Substitutions in a minibinder against human NEURL4

A cysteine set in a helix is the most distinctive residue of this site on human Neuralized-like protein 4 (NEURL4), where loops and strands also present aromatic, polar and charged side chains. The binder is a helical minibinder of 83 residues. All structures and binding outcomes here are computed, not measured.

Target sequence: TLEFLENHGKNILLSNGNRTATRVASYNQGIVVINQPLVPQLLVQVRIDFLNRQWTSSLVLGVITCAPERLNFPASACALKRAAWLLRGRGVFHNGLKICEKFGPNLDTCPEGTILGLRLDSSGGLHLHVNGVDQGVAVPDVPQPCHALVDLYGQCEQVTIVNP

Starting binder: SKEDLAKKLIELYKKALELVEKGASEEEIRKLLEEVVKIAKQSHEVYLIDWAKLALEEFERGDLDQLRFWIKSALLYAKELLE

Backbone model:
């Protein structure tokens, strides 16, 4: 059963059997990680439940290859300098470097109700899904094992894991 | 305006890179980075705020390579906001 790990950002409150994450303060300290590593048959999906338009940027989605259970998370995903591949805005980032200028939709403009998905393909490629539609390979060869990560950043105050 | 603050931050970050490259005093660089944090907070642009804080933190640690990294990241982002 997919759940968010109990090890998460300081401003996160888990609910709904640890399938819903809410950022209850500020604009950051909102990193959450899915409790199972990605494998080719696994599609991890989250729904954006609540956005606060006070801020101009929104959630970050991606993967980490570190063991997440005891990891000391930074205030935001952008500070992850190794072992992370991140989708933010329209870009794909690794170690803070933009490795793709434009991939998929602009995450900063996704409305409440958007369902975002991550999966690995059989070659280790990381795919983004948006409302059930595969956007293609964002990262061609992600080291395994890796875990899906969501940073409830800026506008994004609540997400819920949903079944495919 | 937020655009005006972004333009101000771009100018300040470019100055910071110049000071680091020529080896200006730590006090001069610190004062500039502290001003960047102040201006970034006024923008409500969360990435500008985070990268300003990270740049100052890396400067305080003495890690000039990481300082340059965060400044360049912030410049790229701020320019994209104006486009």
């Amino acid at each position: 059963t997919l759940e968010f790990l109990e090890n998460h950002g300081k401003n996160i409150l888990l609910s709904n059997g640890n399938r819903t994450a809410t950022r209850v303060a500020s604009y950051n300290q909102g990193i959450v990680v899915i409790n199972q590593p990605l494998v080719p048959q696994l599609l991890v999906q989250v729904r954006i439940d609540f956005l606060n338009r006070q801020w101009t940027s929104s959630l970050v989605l991606g993967v980490i290859t570190c063991a997440p259970e005891r990891l000391n998370f930074p205030a935001s995903a952008c500070a992850l300098k190794r072992a992370a591949w991140l989708l933010r805005g329209r870009g794909v980032f690794h170690n803070g470097l933009k490795i793709c200028e434009k991939f998929g939709p602009n995450l900063d403009t996704c409305p409440e109700g958007t369902i975002l998905g991550l999966r690995l393909d059989s070659s280790g490629g990381l795919h983004l899904h948006v409302n059930g539609v595969d956007q293609g390979v964002a990262v061609p060869d992600v080291p395994q094992p890796c875990h899906a990560l969501v940073d409830l950043y800026g506008q994004c105050e609540q997400v819920t894991i949903v079944n495919p | 305006s937020k655009e005006d603050l972004a333009k101000k931050l771009i100018e300040l970050y470019k100055k910071a890179l110049e000071l680091v490259e020529k080896g200006a005093s730590e006090e001069e660089i610190r004062k500039l980075l502290e001003e960047v944090v102040k201006i970034a907070k006024q923008s409500h642009e969360v990435y500008l705020i985070d990268w300003a804080k990270l740049a100052l933190e890396e400067f305080e640690r003495g890690d000039l390579d990481q300082l340059r990294f965060w400044i360049k990241s912030a410049l790229l982002y701020a320019k994209e906001l104006l486009e």

Each trial alters the parent sequence, meaning the best design so far, and is compared with it. Residues belong to the binder unless marked as the target's.

1. W70N replaces a large aromatic residue in helix 4 with a small amide. The starting binder has no reliably modelled pose, so the partners of Trp70 are unknown. In the prediction, W70N appears to have essentially no effect on binding. The pose remains uncertain, leaving no contacts to interpret, and the parent sequence is kept.

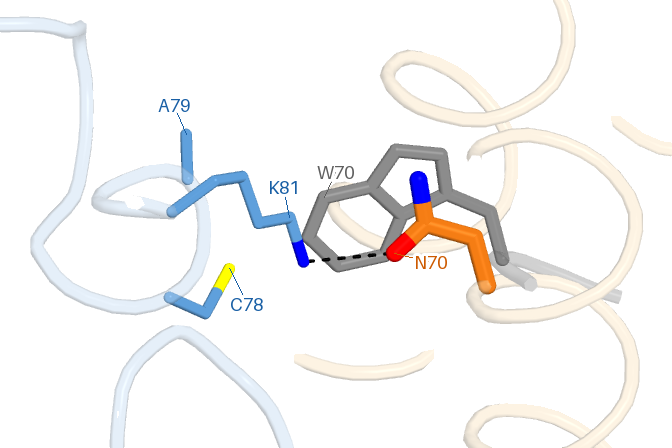
W70N, with the old side chain in gray, the new one in orange, and target Cys78, Ala79 and Lys81 in blue. The close-ups each come from a single predicted structure, whose polar contacts are dashed; the description keeps to bonds found in a majority of the models.

2. D50S exchanges Asp50 in helix 3, whose partners are likewise unknown, for a small neutral residue. Judged against the parent sequence, the variant's predicted hold on the target is looser. Neither binder can be placed with confidence, so contacts cannot explain the loss. Asp50 stays.

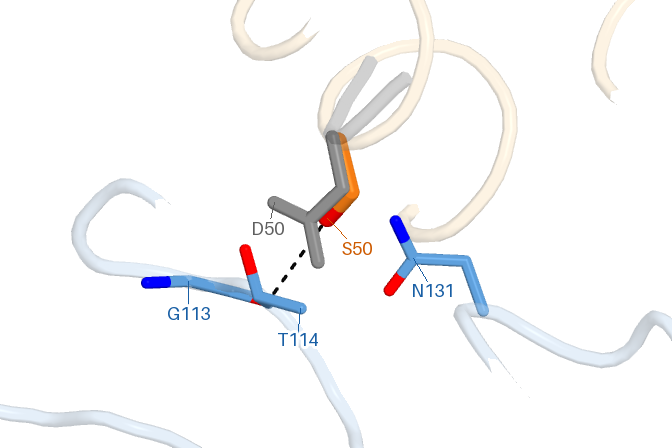
D50S, with the old binder laid onto the new pose and target Gly113, Thr114 and Asn131 drawn.

3. W70Y puts a phenol in place of the Trp70 indole, which has no assignable contacts. After W70Y, the binder is predicted to hold the target far more tightly than the parent sequence does. A well-defined pose emerges, with Tyr70 hydrogen-bonded to target Lys81. Since asparagine brings no gain here, polarity alone seems insufficient, and the ring probably holds its hydroxyl at a suitable reach. W70Y is carried forward.

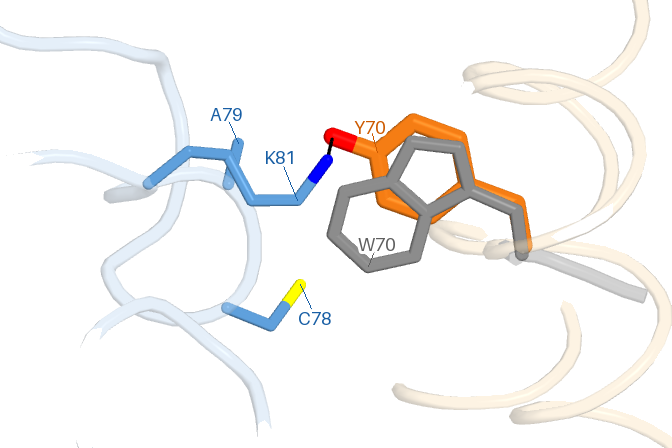
W70Y, shown with target Cys78, Ala79 and Lys81.

4. E45Y alters loop residue Glu45, which lies against target Thr56 and hydrogen-bonds to it. For predicted binding, E45Y is neutral. Tyr45 keeps the packing without the bond, while His44, Val46 and Ile49 gain contacts with target Trp55, Gly154 and Tyr27, respectively. These gains may offset the lost bond. The parent sequence is unchanged.

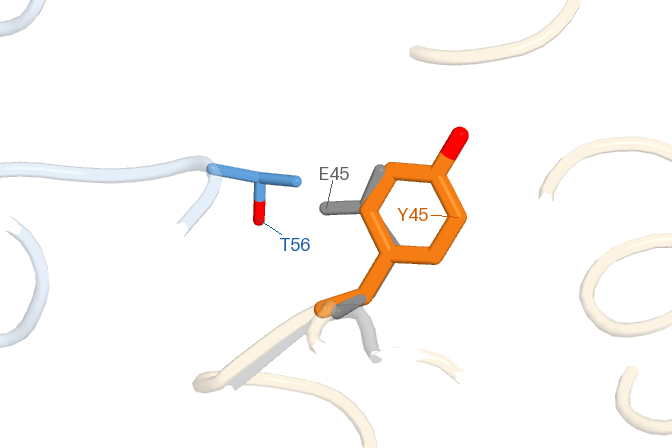
E45Y, shown with target Thr56.

5. S73F places a bulky ring in helix 4, where Ser73 makes no persistent contact with the target. Given S73F, the binder is expected to bind far worse. The model no longer settles on a pose, perhaps because the rigid ring cannot fit against the facing surface. Ser73 is retained.

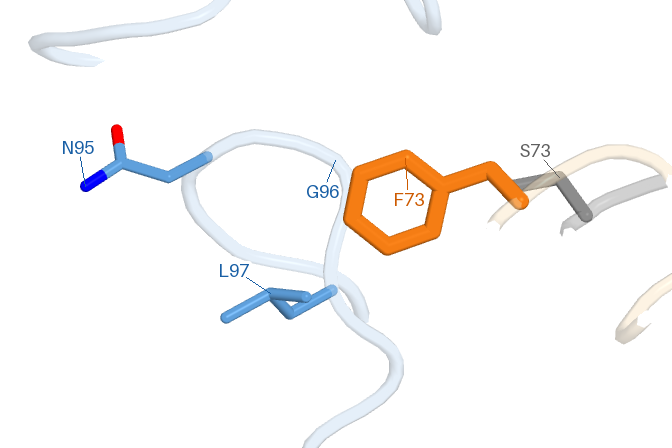
S73F, shown with target Asn95, Gly96 and Leu97.

6. S73Q replaces the same unengaged serine with a longer, flexible amide. In the model, S73Q appears to improve binding. Gln73 only grazes target Gly96 and Leu97, which explains little of the gain, though it may adapt to a space that phenylalanine cannot. S73Q joins the parent sequence.

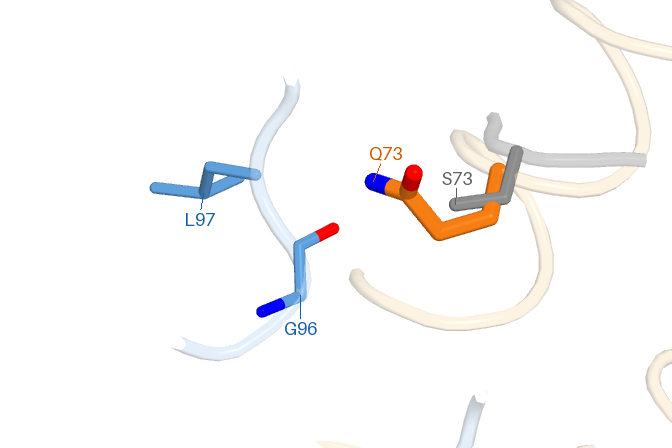
S73Q, shown with target Gly96 and Leu97.

7. Y47M+K53R alters helix 3, where Tyr47 rests against target Ser57, Cys78, Arg88 and Tyr153, and Lys53 brushes target Tyr27. Relative to the parent sequence, the variant's computed hold is far looser. Met47 keeps those partners except target Ser57, and Arg53 remains marginal. Hydrogen bonds disappear between the His44 and Val46 backbones and target Thr56, and between Gln66 and target Lys81. New contacts from Val46, Glu58 and Gln73 to target Trp55, Lys81 and Gly96, respectively, evidently do not compensate. Losing the ring may unsettle the neighbouring backbone, but neither substitution is tested alone. Both are dropped.

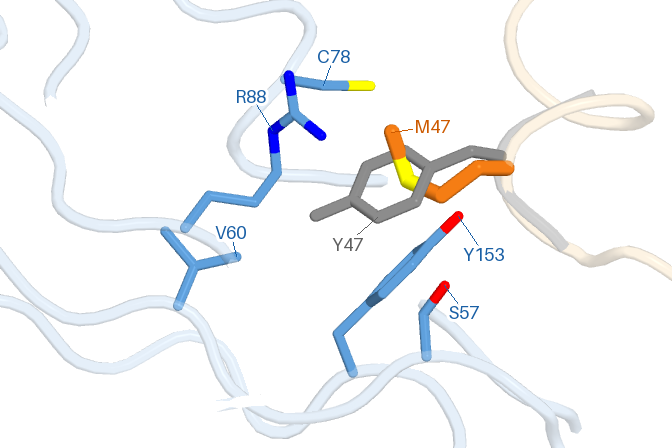
Y47M, shown with target Ser57, Val60, Cys78, Arg88 and Tyr153.

8. H44G+F69Y changes loop residue His44, whose backbone hydrogen-bonds to target Thr56, and Phe69 in helix 4, which contacts target Lys81, Gly96 and Leu97. With both substitutions, the binder is modelled as holding on more tightly than the parent sequence. Tyr69 gives up target Leu97 but keeps the other contacts and hydrogen-bonds to the backbone of target Gly96. Gly44 only skims target Thr56, Asp50 gains packing against target Cys78, and Gln66 loses packing against target Lys81. The added hydroxyl or a more flexible loop could account for the gain. Both substitutions are carried forward.

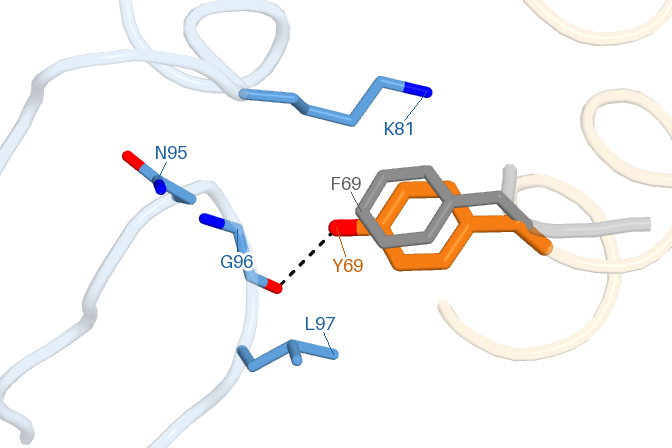
F69Y, shown with target Lys81, Asn95, Gly96 and Leu97.

9. E45S shortens Glu45, which still packs against and hydrogen-bonds to target Thr56. For modelled binding, E45S is detrimental. Ser45 scarcely reaches that threonine, and Asp50 loses its contact with target Cys78. Unlike tyrosine, serine is probably too short to preserve the packing once the bond is gone. Glu45 stays.

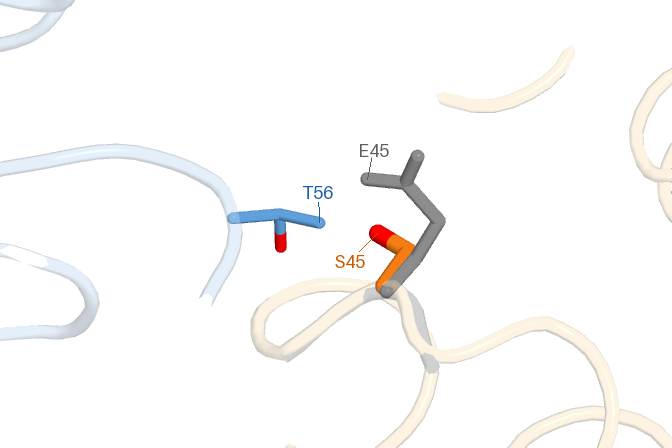
E45S, shown with target Thr56.

10. Y69I+Y70D replaces adjacent rings in helix 4. Both lie against target Lys81, to which Tyr70 hydrogen-bonds, while Tyr69 also contacts target Gly96 and bonds to its backbone. If given this pair, the binder is predicted to bind far worse. Ile69 has no lasting contact, and Asp70 forms a salt bridge with target Lys81. The pose shifts, breaking the Val46 backbone bonds to target Thr56 and Tyr153, although Tyr47, Gln66 and Gln73 gain contacts. A charge pair seems a poor replacement for both rings, though the individual effects are unresolved. Neither substitution is kept.

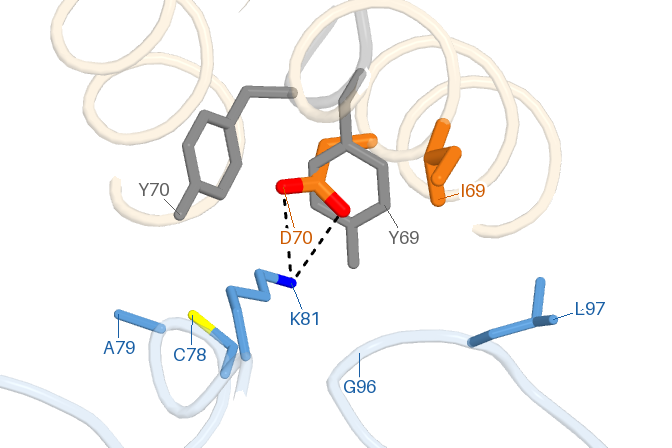
Y69I+Y70D, shown with target Cys78, Ala79, Lys81, Gly96 and Leu97.

11. V46W+W51H alters helix 3. Val46 sits against target Tyr27 and Tyr153, with backbone hydrogen bonds to target Thr56 and Tyr153, while Trp51 lies on target Cys78 and Arg88. In the prediction, the pair appears to impair binding severely, and no dependable pose remains. Tryptophan may crowd position 46, or histidine may cover too little surface at 51. The parent sequence stands.

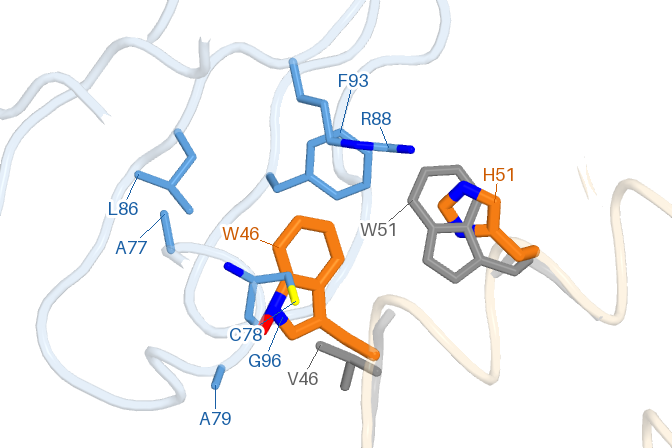
V46W+W51H, with the old binder laid onto the new pose and target residues including Cys78, Ala79, Leu86, Arg88 and Phe93 drawn.

12. E45D+W51Y shortens Glu45, the partner of target Thr56, and replaces the indole resting on target Cys78 and Arg88. Judged against the parent sequence, the variant's predicted hold is slightly firmer. Tyr51 stays against target Cys78, and both it and Tyr47 now hydrogen-bond to target Arg88. Asp45 makes only glancing contact with target Thr56, and Asp50 leaves target Cys78. The bonds to the arginine may narrowly outweigh these losses, though neither substitution is isolated. Both are carried forward.

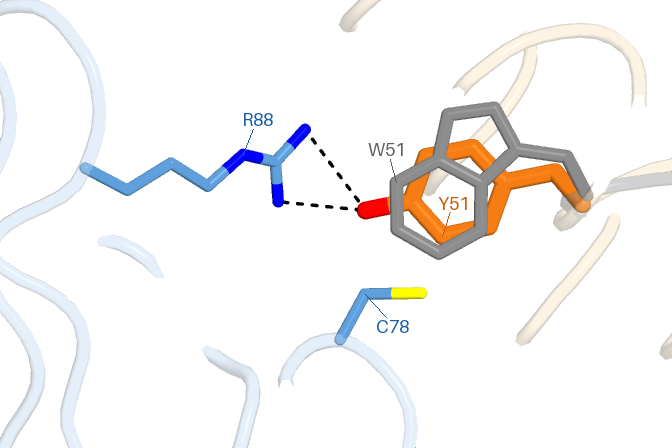
W51Y, shown with target Cys78 and Arg88.

13. D45S+Y51D changes Asp45, which grazes target Thr56, and Tyr51, which contacts target Cys78 and bonds to target Arg88. After these substitutions, the binder is expected to hold on far more loosely than the parent sequence. Its placement becomes uncertain. Aspartate complements arginine in charge but may lack the reach and surface of a ring, and serine at 45 may also contribute. Both are discarded.

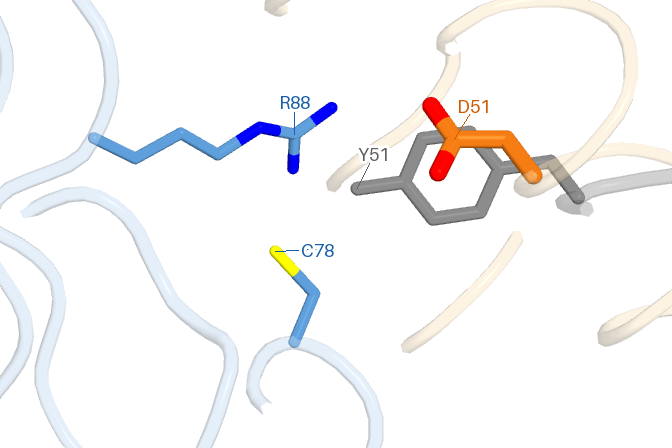
Y51D, shown with target Cys78 and Arg88.

14. D50F+Y51F puts two phenylalanines in helix 3. Asp50 hydrogen-bonds to target Tyr27, Ser76 and Tyr153 and lies against both tyrosines, while Tyr51 engages target Cys78 and Arg88. For computed binding, the pair is strongly detrimental, and the binder cannot be reliably placed. Phenylalanine supplies no side-chain hydrogen bonds and may be too bulky at 50, although the two effects cannot be separated. The parent sequence is kept.

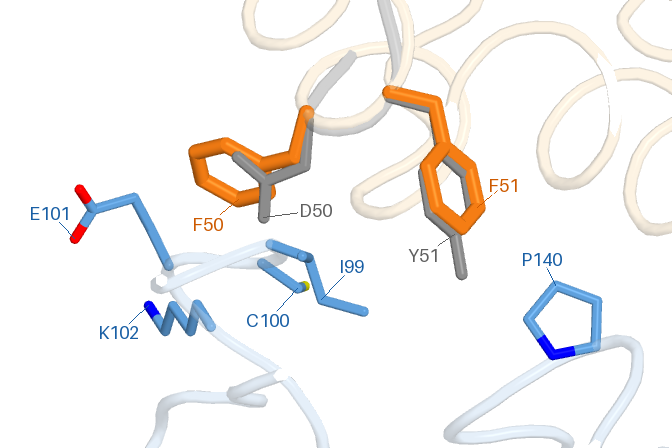
D50F+Y51F, with the old binder laid onto the new pose and target Ile99, Cys100, Glu101, Lys102 and Pro140 drawn.

The best design overall comes from trial 12 and carries H44G+E45D+W51Y+F69Y+W70Y+S73Q. It has a confidently modelled interface and is predicted to bind far better than the starting binder.

Final binder: SKEDLAKKLIELYKKALELVEKGASEEEIRKLLEEVVKIAKQSGDVYLIDYAKLALEEFERGDLDQLRYYIKQALLYAKELLE

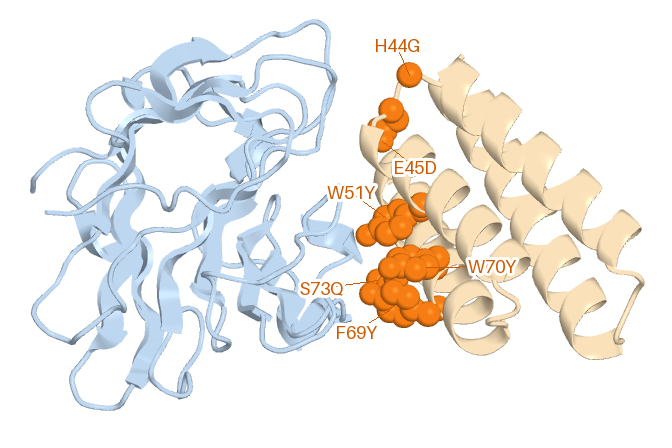
The final complex, with the target in pale blue, the binder in pale orange, and side chains that differ from the start as orange spheres.

The predictions favor a binder whose helices 3 and 4 combine packing with hydrogen bonds. On helix 3, this means compact Val46 against target Tyr27 and Tyr153, Asp50 bonded to those tyrosines and target Ser76, and tyrosines at 47 and 51 that cover target Cys78 while bonding to target Arg88. On helix 4, they favor tyrosines at 69 and 70, facing target Gly96 and Lys81, and flexible glutamine at 73. Leu54, Gln66 and Glu80 contact target Ala79, Lys81 and Lys98, respectively, but are not varied, so their value is untested, as is the cost of Glu80 lying near like-charged target Glu101.

The predictions disfavor serine at 45 or 50 and phenylalanine at 73. On the less direct evidence of paired substitutions, they also disfavor bulky rings at 46 or 50 and non-aromatic replacements for the interface tyrosines, even an aspartate facing a positive charge on the target.